# Mutations in a minibinder against ApaG

The target was the protein ApaG from Alphaproteobacteria, possibly a single domain of it. Its binding site lay across a set of β-strands, flanked by loops and a short acidic helix.

Target sequence: MYRQTTHGIEVTARPEFLEDESAPEKSRWFWAYTIIIANHSERTVQLESRFWRITNAAGKVEEISGPGVIGEQPILTPGDSFQYTSGCPLDTESGTMFGHYIMRLADGNSLVVKIPPFSLDLPSKKRTLN

Starting minibinder, 83 residues: MRKITKVDLGNGILVYVLKDPKEDYWLVKLIRDGKETNYKFETFSQILDWLKENFSGLKLKIAKRILEVMHRGLMEYIEEQNQ

The two are predicted to dock like this:
Amino acid sequence: MYRQTTHGIEVTARPEFLEDESAPEKSRWFWAYTIIIANHSERTVQLESRFWRITNAAGKVEEISGPGVIGEQPILTPGDSFQYTSGCPLDTESGTMFGHYIMRLADGNSLVVKIPPFSLDLPSKKRTLN
Amino acid sequence: MRKITKVDLGNGILVYVLKDPKEDYWLVKLIRDGKETNYKFETFSQILDWLKENFSGLKLKIAKRILEVMHRGLMEYIEEQNQ
């Protein structure tokens, strides 16, 4: 779906709208997003930090950075993968997310691994057309 | 592939749900008042039941849904590996 590889590290993003948890009448829309990080390289990397840029439909931007993901700094040896799922609230019915991870190598150098831009959209409604 | 999901239940309560495909159990870490308590569950449904029995509110509703999304992704991955 949404997928990008940087330096042999593949990042896949899968957003899903949480209709029953959202309250449009209160301007609250919730998505879950699942990130899959797969190390196709011959190097061991450790996820050190993350950066996200989130933009809603009104053009409001929120930027998030911090150590690790979900309280973890996973180490990925060649062929390893790691998956996590988190939530994203918006105050509009759509938006976008993108960012990157900083991956630490054994020699102390780092790689910038891109997160593919993805849309937070409402699912298509069944339309009654003649 | 190792799976982990963190959910925030409010009031300083955090729950981490971990699955290592090599193991036959799910690990759950509860952080409350700076104290970590670990639980093992045989099935994902047991985790959802445990959450419902011990917590309530909007944050729990959102947390359960996020966990269900993670679990569906894991099942789809396993199905793809088995062709």

All structures and effects on binding described here were predicted by computation, not measured.

At the start, the binder's first strand paired with the backbone of target Q83. Its second helix ran from target D20 and E21, past F30, to A32, T85 and E16. Each mutant was made from, and compared with, the best design so far, called the working design.

## K3R+V69R

K3R+V69R was predicted to destabilize the complex. Binder K3, in the first strand, had rested on target Q83, and V69, in the second helix, on target E16, A32 and T85. The mutant could not be placed reliably, so its contacts were unknown. Arginine may have been too long and polar for the valine's space, though neither mutation was tested alone.

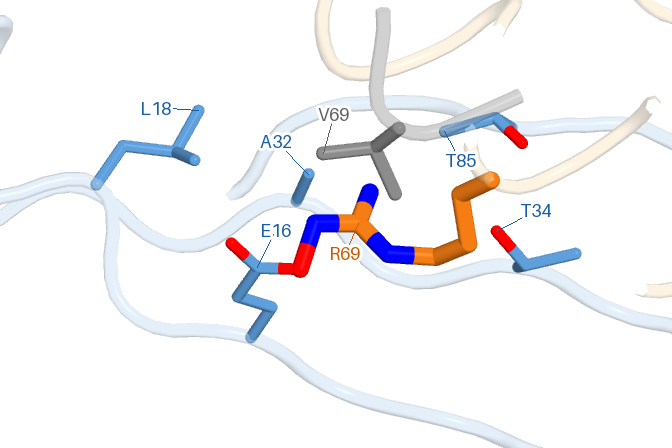
V69R near target E16, A32 and T85, with the old side chain in gray, the new one in orange and target residues in blue. The close-ups each come from a single predicted structure, whose polar contacts are dashed; only those that persist from model to model count as bonds in the text.

## K61H+I66H

Two histidines in the second helix, K61H+I66H, were expected to hurt. Binder K61 had hydrogen-bonded to the backbone of target D20 and leaned on E21, while binder I66 lay against target T85 and S86. No dependable arrangement emerged for the mutant. Plausibly, histidine gave up a useful charge beside the acidic helix, or put a polar ring where an aliphatic group fitted.

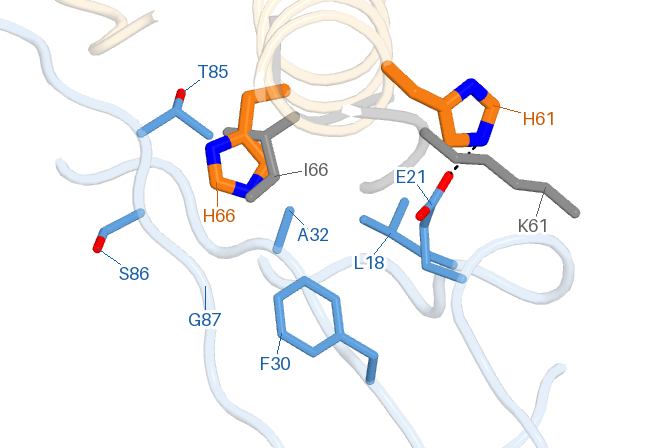
K61H+I66H with target E21, F30, T85 and S86.

## K61Y+M70L

The prediction for K61Y+M70L was a less stable complex, and the starting design remained the working design. Tyrosine removed the positive charge near target D20 and E21, while leucine put a branched side chain where flexible binder M70 had met target T85. Either could have mattered, but the modelled complex was too uncertain to tell.

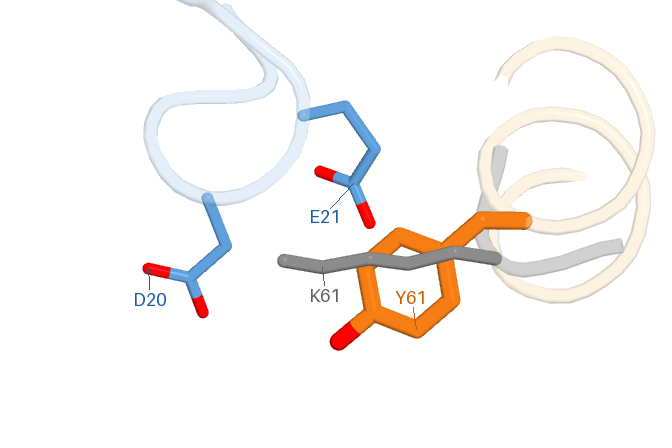
K61Y beside target D20 and E21.

## I4G+V69I

I4G+V69I was predicted to stabilize the complex greatly and became the working design. Binder I4 had packed against target I70, E72 and F82 and shared a backbone hydrogen bond with Q83. Glycine gave up that packing and paired with target T85 instead. Binder I69 kept the valine's contacts with target E16 and T85, but not A32.

Elsewhere, binder T5 gained a hydrogen bond to the backbone of target T85, binder L18 reached target E72, and binder K6 came near the like charge of target R50. Removing a bulky side chain may have let the strand settle against the target, although the larger residue at position 69 could also have contributed.

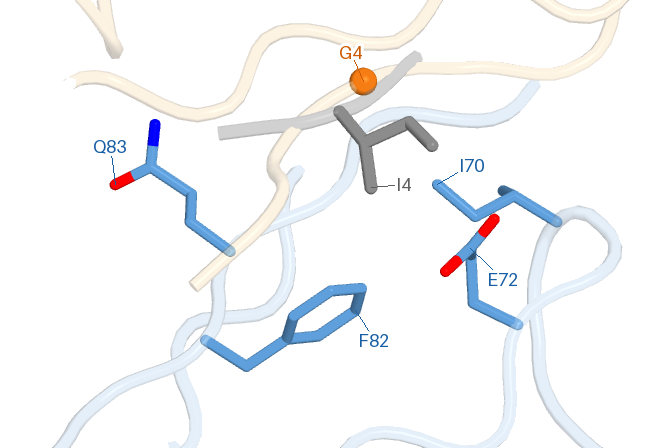
I4G with target I70, E72, F82 and Q83.

## K6I

On its own, K6I was expected to hurt badly. This first-strand position touched target I70 with either side chain, and isoleucine removed the apparent repulsion from target R50. The contacts therefore did not explain the loss.

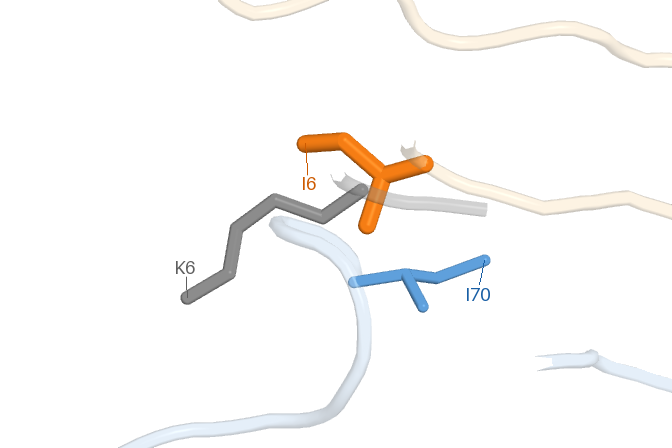
K6I next to target I70.

## K61H+I62F

Strong destabilization was predicted for K61H+I62F. Binder H61 hydrogen-bonded to target E21 in place of the D20 backbone. Binder F62 kept the isoleucine's contacts with target E21 and F30 and added L18, while binder I66 traded target S86 for A32. Binder M1 and K29 also gained contacts, with target I36 and E72 respectively. The lost lysine charge, or a helix nudged by the larger ring, may have outweighed these additions.

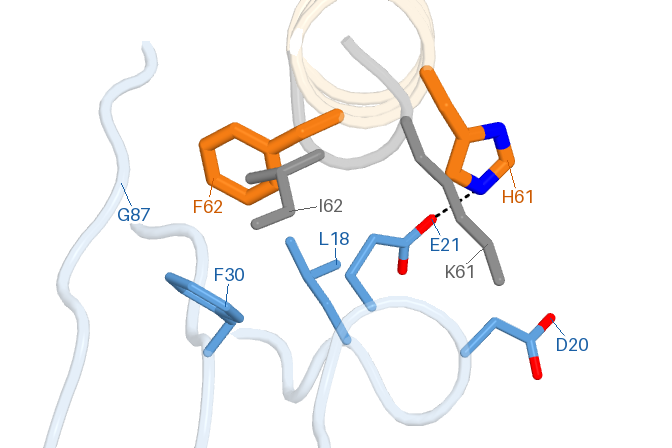
K61H+I62F among target L18, D20, E21 and F30.

## R2I+T5V

R2I+T5V, in the first strand, was expected to hurt severely. In the working design, binder R2 formed a salt bridge with target E72, and binder T5 bonded to the backbone of target T85. Neither hydrophobic replacement held a lasting contact. Binder M1, K3 and M70 also lost their packing on target S81, Q83 and T85, respectively, suggesting a wider loosening.

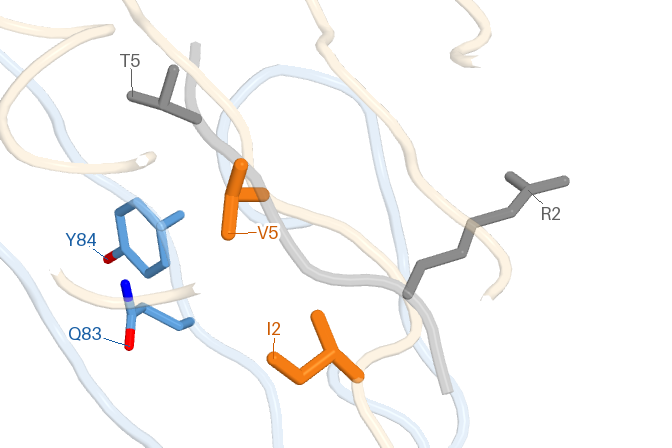
R2I+T5V near target Q83 and Y84, with the old binder superimposed on the new pose.

## T5I+I66L

Together, T5I+I66L were predicted to destabilize the complex. Lacking a hydroxyl, binder I5 rested on target T85 without the hydrogen bond. Binder L66 kept target T85 and S86 and extended to A32 and G87, and binder R2 gained a salt bridge with target D80. Broader contact did not mean a better fit, perhaps because one of the new side chains had an unsuitable shape.

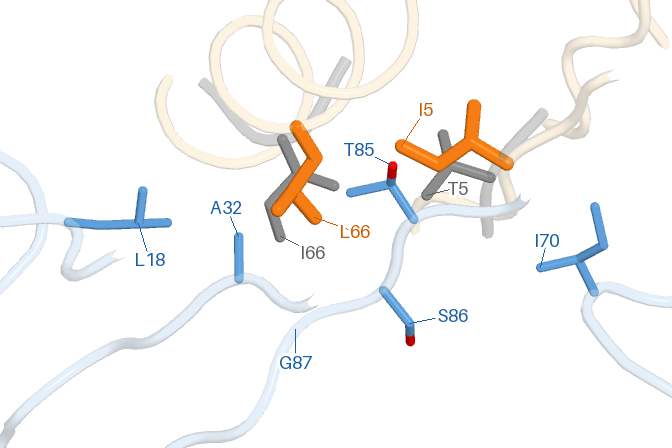
T5I+I66L with target A32, I70, T85, S86 and G87.

## M70F

M70F was expected to hurt. Methionine had packed from the second helix onto target T85, whereas phenylalanine only grazed target Q83 and T85, and binder I66 lost touch with target S86. The rigid ring probably could not follow the surface as the flexible chain had.

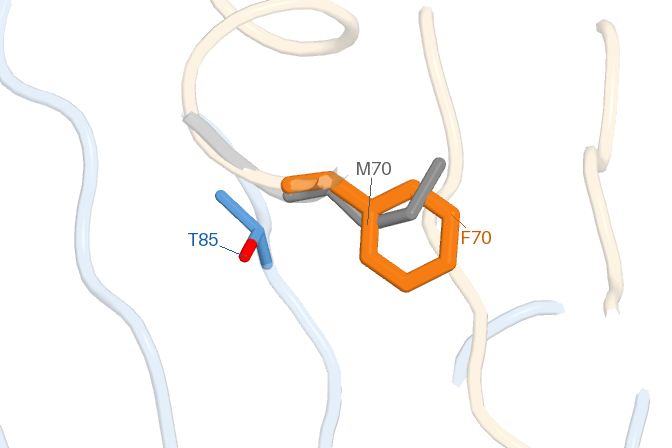
M70F beside target T85.

## I69D

A large loss of stability was predicted for the complex with I69D. Binder I69 had lain against target E16 and T85, and the mutant had no trustworthy placement. Aspartate likely both removed nonpolar packing and set a negative charge against that of target E16.

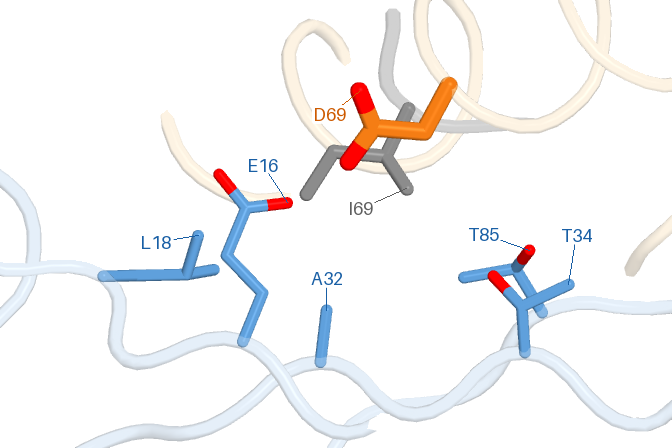
I69D among target E16, L18, A32, T34 and T85.

## T5Y+L74R

T5Y+L74R was predicted to destabilize the complex sharply. Binder T5 had bonded to the backbone of target T85, while L74, in the binder's second helix, had only brushed target Q83. The new contacts could not be read with confidence. Tyrosine may have crowded the paired strands, but the arginine's share remained unknown.

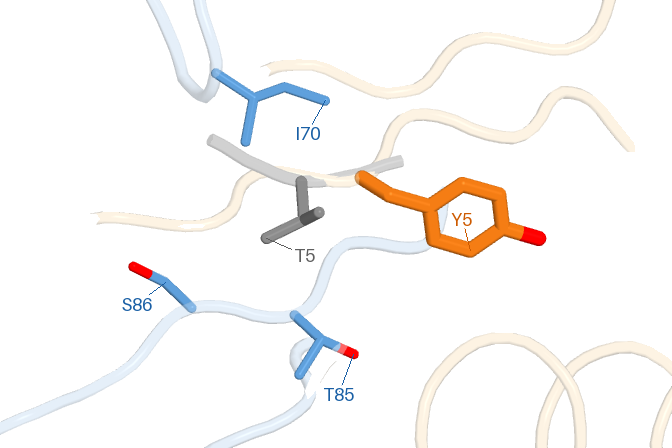
T5Y near target I70, T85 and S86.

## L74Q

L74Q was expected to help greatly and was carried forward. Where leucine had made only glancing contact, the backbone of binder Q74 hydrogen-bonded to target Q83, as did that of binder M70. Binder M1 gained packing on target I36, and binder R2 a salt bridge with target D80. Binder K6 moved away from target R50, and binder I66 from target S86. Because the bonds to Q83 used the binder's backbone, glutamine may have acted indirectly, letting the helix sit better beside this polar residue.

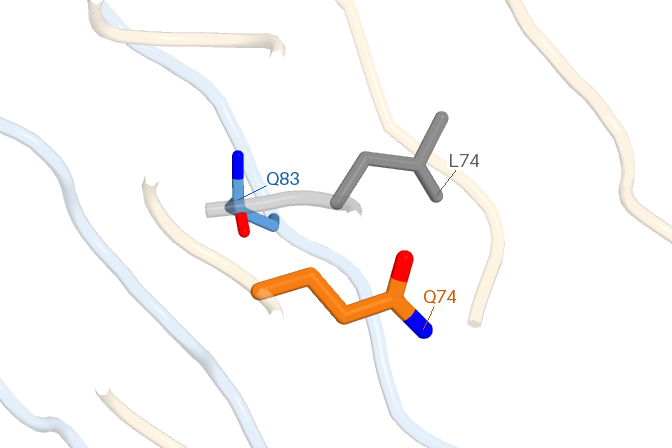
L74Q beside target Q83, with the old binder overlaid on the new pose.

## M1Q+R32K

M1Q+R32K left predicted stability essentially unchanged and was not kept. Binder M1 had touched target I36, S81, F82 and Q83; glutamine retained S81 and Q83 and hydrogen-bonded to S81, perhaps offsetting the lost packing. Binder position 32, in the third strand, had no persistent target contact either way. Binder Y77 lost its hydrogen bond to target E10, and binder E80 its salt bridges with target R3 and R14, at no evident net cost.

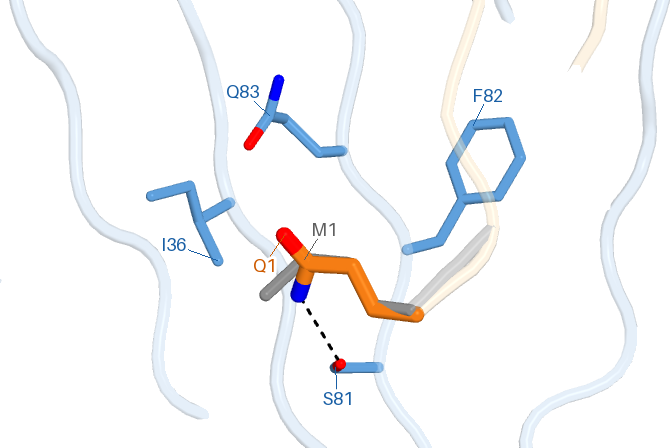
M1Q with target I36, S81, F82 and Q83.

## R65K

R65K was expected neither to help nor to hurt, so arginine stayed. Lysine preserved the helix's packing on target L18 and E21 but lost the salt bridge with E16, while binder K29 gained one with target E72. Either the bridges compensated for each other, or a long, positive side chain mattered more than its exact partner.

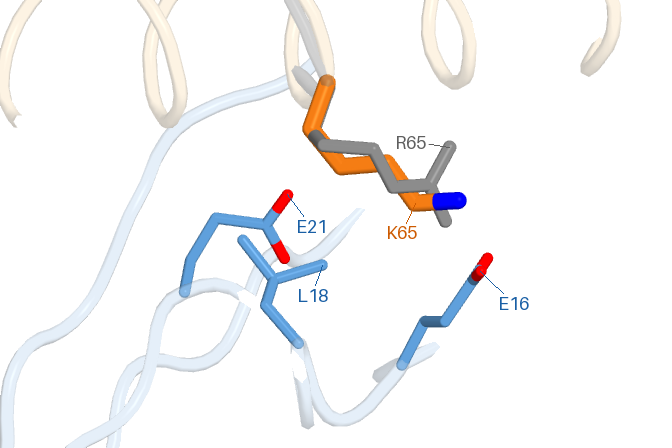
R65K near target E16, L18 and E21.

## T5N+E76W

With T5N+E76W, the complex was predicted to be far less stable. Binder N5 lost the threonine's hydrogen bond and only skimmed target I70, T85 and S86. Binder W76, late in the second helix, spread over target T12, R14, T34 and I36, where glutamate had scarcely reached R14, and binder E80 lost its salt bridge with that arginine. A disturbed strand or the lost charge pairing may have outweighed the new packing.

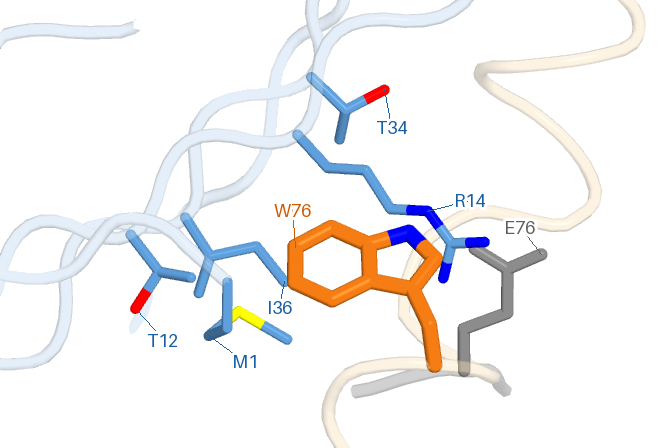
E76W against target T12, R14, T34 and I36.

## L58H+I69L

L58H+I69L was expected to hurt considerably. Binder L58 had lightly touched target E21 and R28, and histidine formed a hydrogen bond to R28. Further along the helix, binder L69 kept target E16 but lost T85. Leucine lacks the β-branch of valine and isoleucine, which both reached T85, so shape may have mattered, although the histidine could not be cleared.

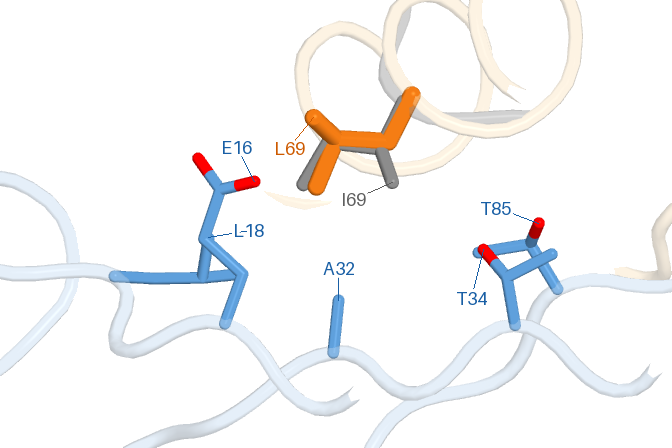
I69L with target E16, A32 and T85.

## M1Y+Q81D

Mutating both ends of the binder, M1Y+Q81D was predicted to destabilize the complex. Binder Y1 left the methionine's patch around target I36 and S81 for E72, and binder D81 lost a faint contact with target R3. Binder R2 no longer packed on target F82, and the hydrogen bonds from binder Q74 and Y77 to target Q83 and E10 disappeared, suggesting that both strand and helix had shifted.

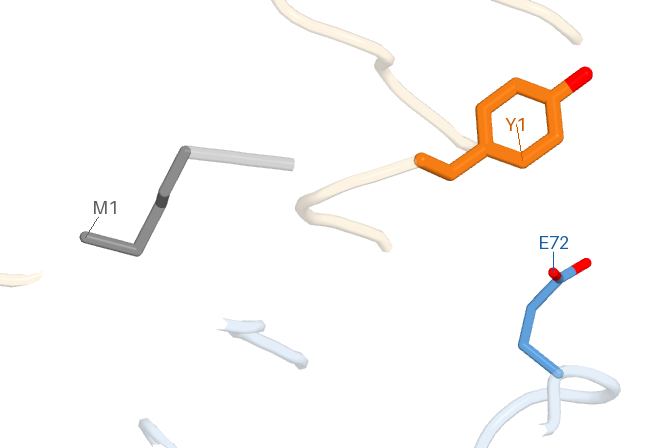
M1Y beside target E72, with the old binder laid over the new pose.

## R65Y+Q81E

R65Y+Q81E was expected to hurt a great deal. Binder R65 had formed a salt bridge with target E16 and lain on L18 and E21, whereas binder Q81 had hardly met target R3. The mutant gave no reliable bound structure. Since lysine had been tolerated at position 65, a bulky, uncharged ring on this acidic patch seemed the likelier cause.

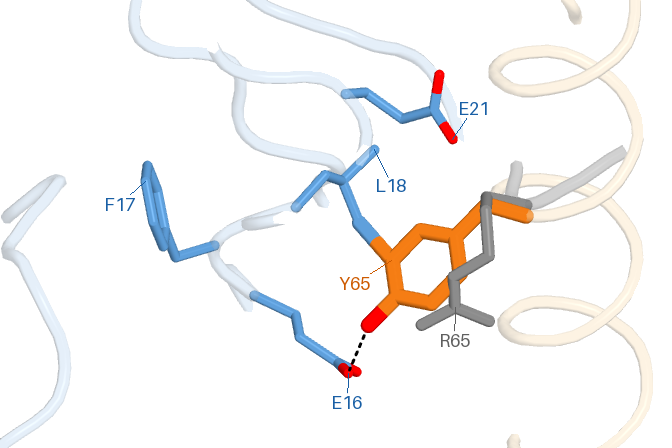
R65Y among target E16, F17, L18 and E21.

## K3F+T5A

K3F+T5A was predicted to stabilize the complex and was adopted. Binder F3 rested on target Q83, as lysine had. Binder A5 lost the threonine's hydrogen bond and made only slight contact with target I70 and T85, but neighbouring binder K6 gained a backbone pairing with target T85, again approaching target R50. Binder L18 reached target I70, while binder M1 lost target I36 and binder M70 lost target Q83 and T85.

Every other replacement of binder T5 had accompanied a loss, so alanine's small size may have allowed closer strand pairing. Position 5 was never mutated alone, however, and phenylalanine may have shared the credit.

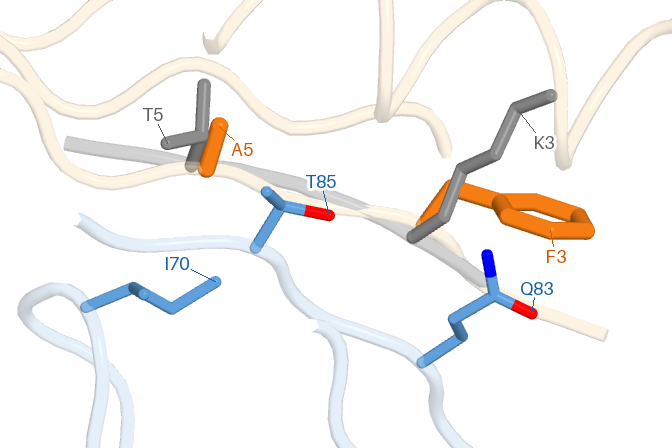
K3F+T5A with target I70, Q83 and T85.

## K3F+I4G+T5A+V69I+L74Q

The best design overall carried these five mutations and was predicted to form a far more stable complex than the starting design.

Final sequence: MRFGAKVDLGNGILVYVLKDPKEDYWLVKLIRDGKETNYKFETFSQILDWLKENFSGLKLKIAKRILEIMHRGQMEYIEEQNQ

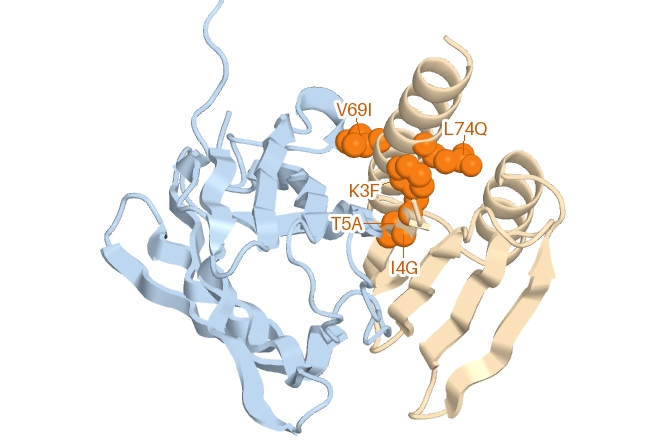
The whole final complex, with the target in pale blue, the binder in pale orange and the side chains changed from the start as orange spheres.

## What the predictions favored against ApaG

The predictions favored a first strand whose backbone paired with target Q83 and T85, through binder positions 2, 4 and 6. Small residues at binder positions 4 and 5 accompanied gains, each alongside another mutation. Binder R2 and K6 were best retained, the latter despite its proximity to target R50.

In the binder's second helix, they favored positive side chains at 61 and 65 facing target E16, D20 and E21, with the unvaried binder R72 also bridging to E16. The best design packed binder I62 on target F30 and binder I66 and I69 on target T85. Methionine was preferred to phenylalanine at binder position 70, and glutamine at 74 gave the only gain traceable to a single mutation.

They disfavored charge at binder position 69, rings at 61, 62, 65 and 66, and bulk at 5, though most of that evidence came from paired mutations. Added side-chain contacts alone were a poor guide to predicted stability, whereas every improvement came with new hydrogen bonds involving the backbone at target Q83 or T85, or joining the binder's backbone to them.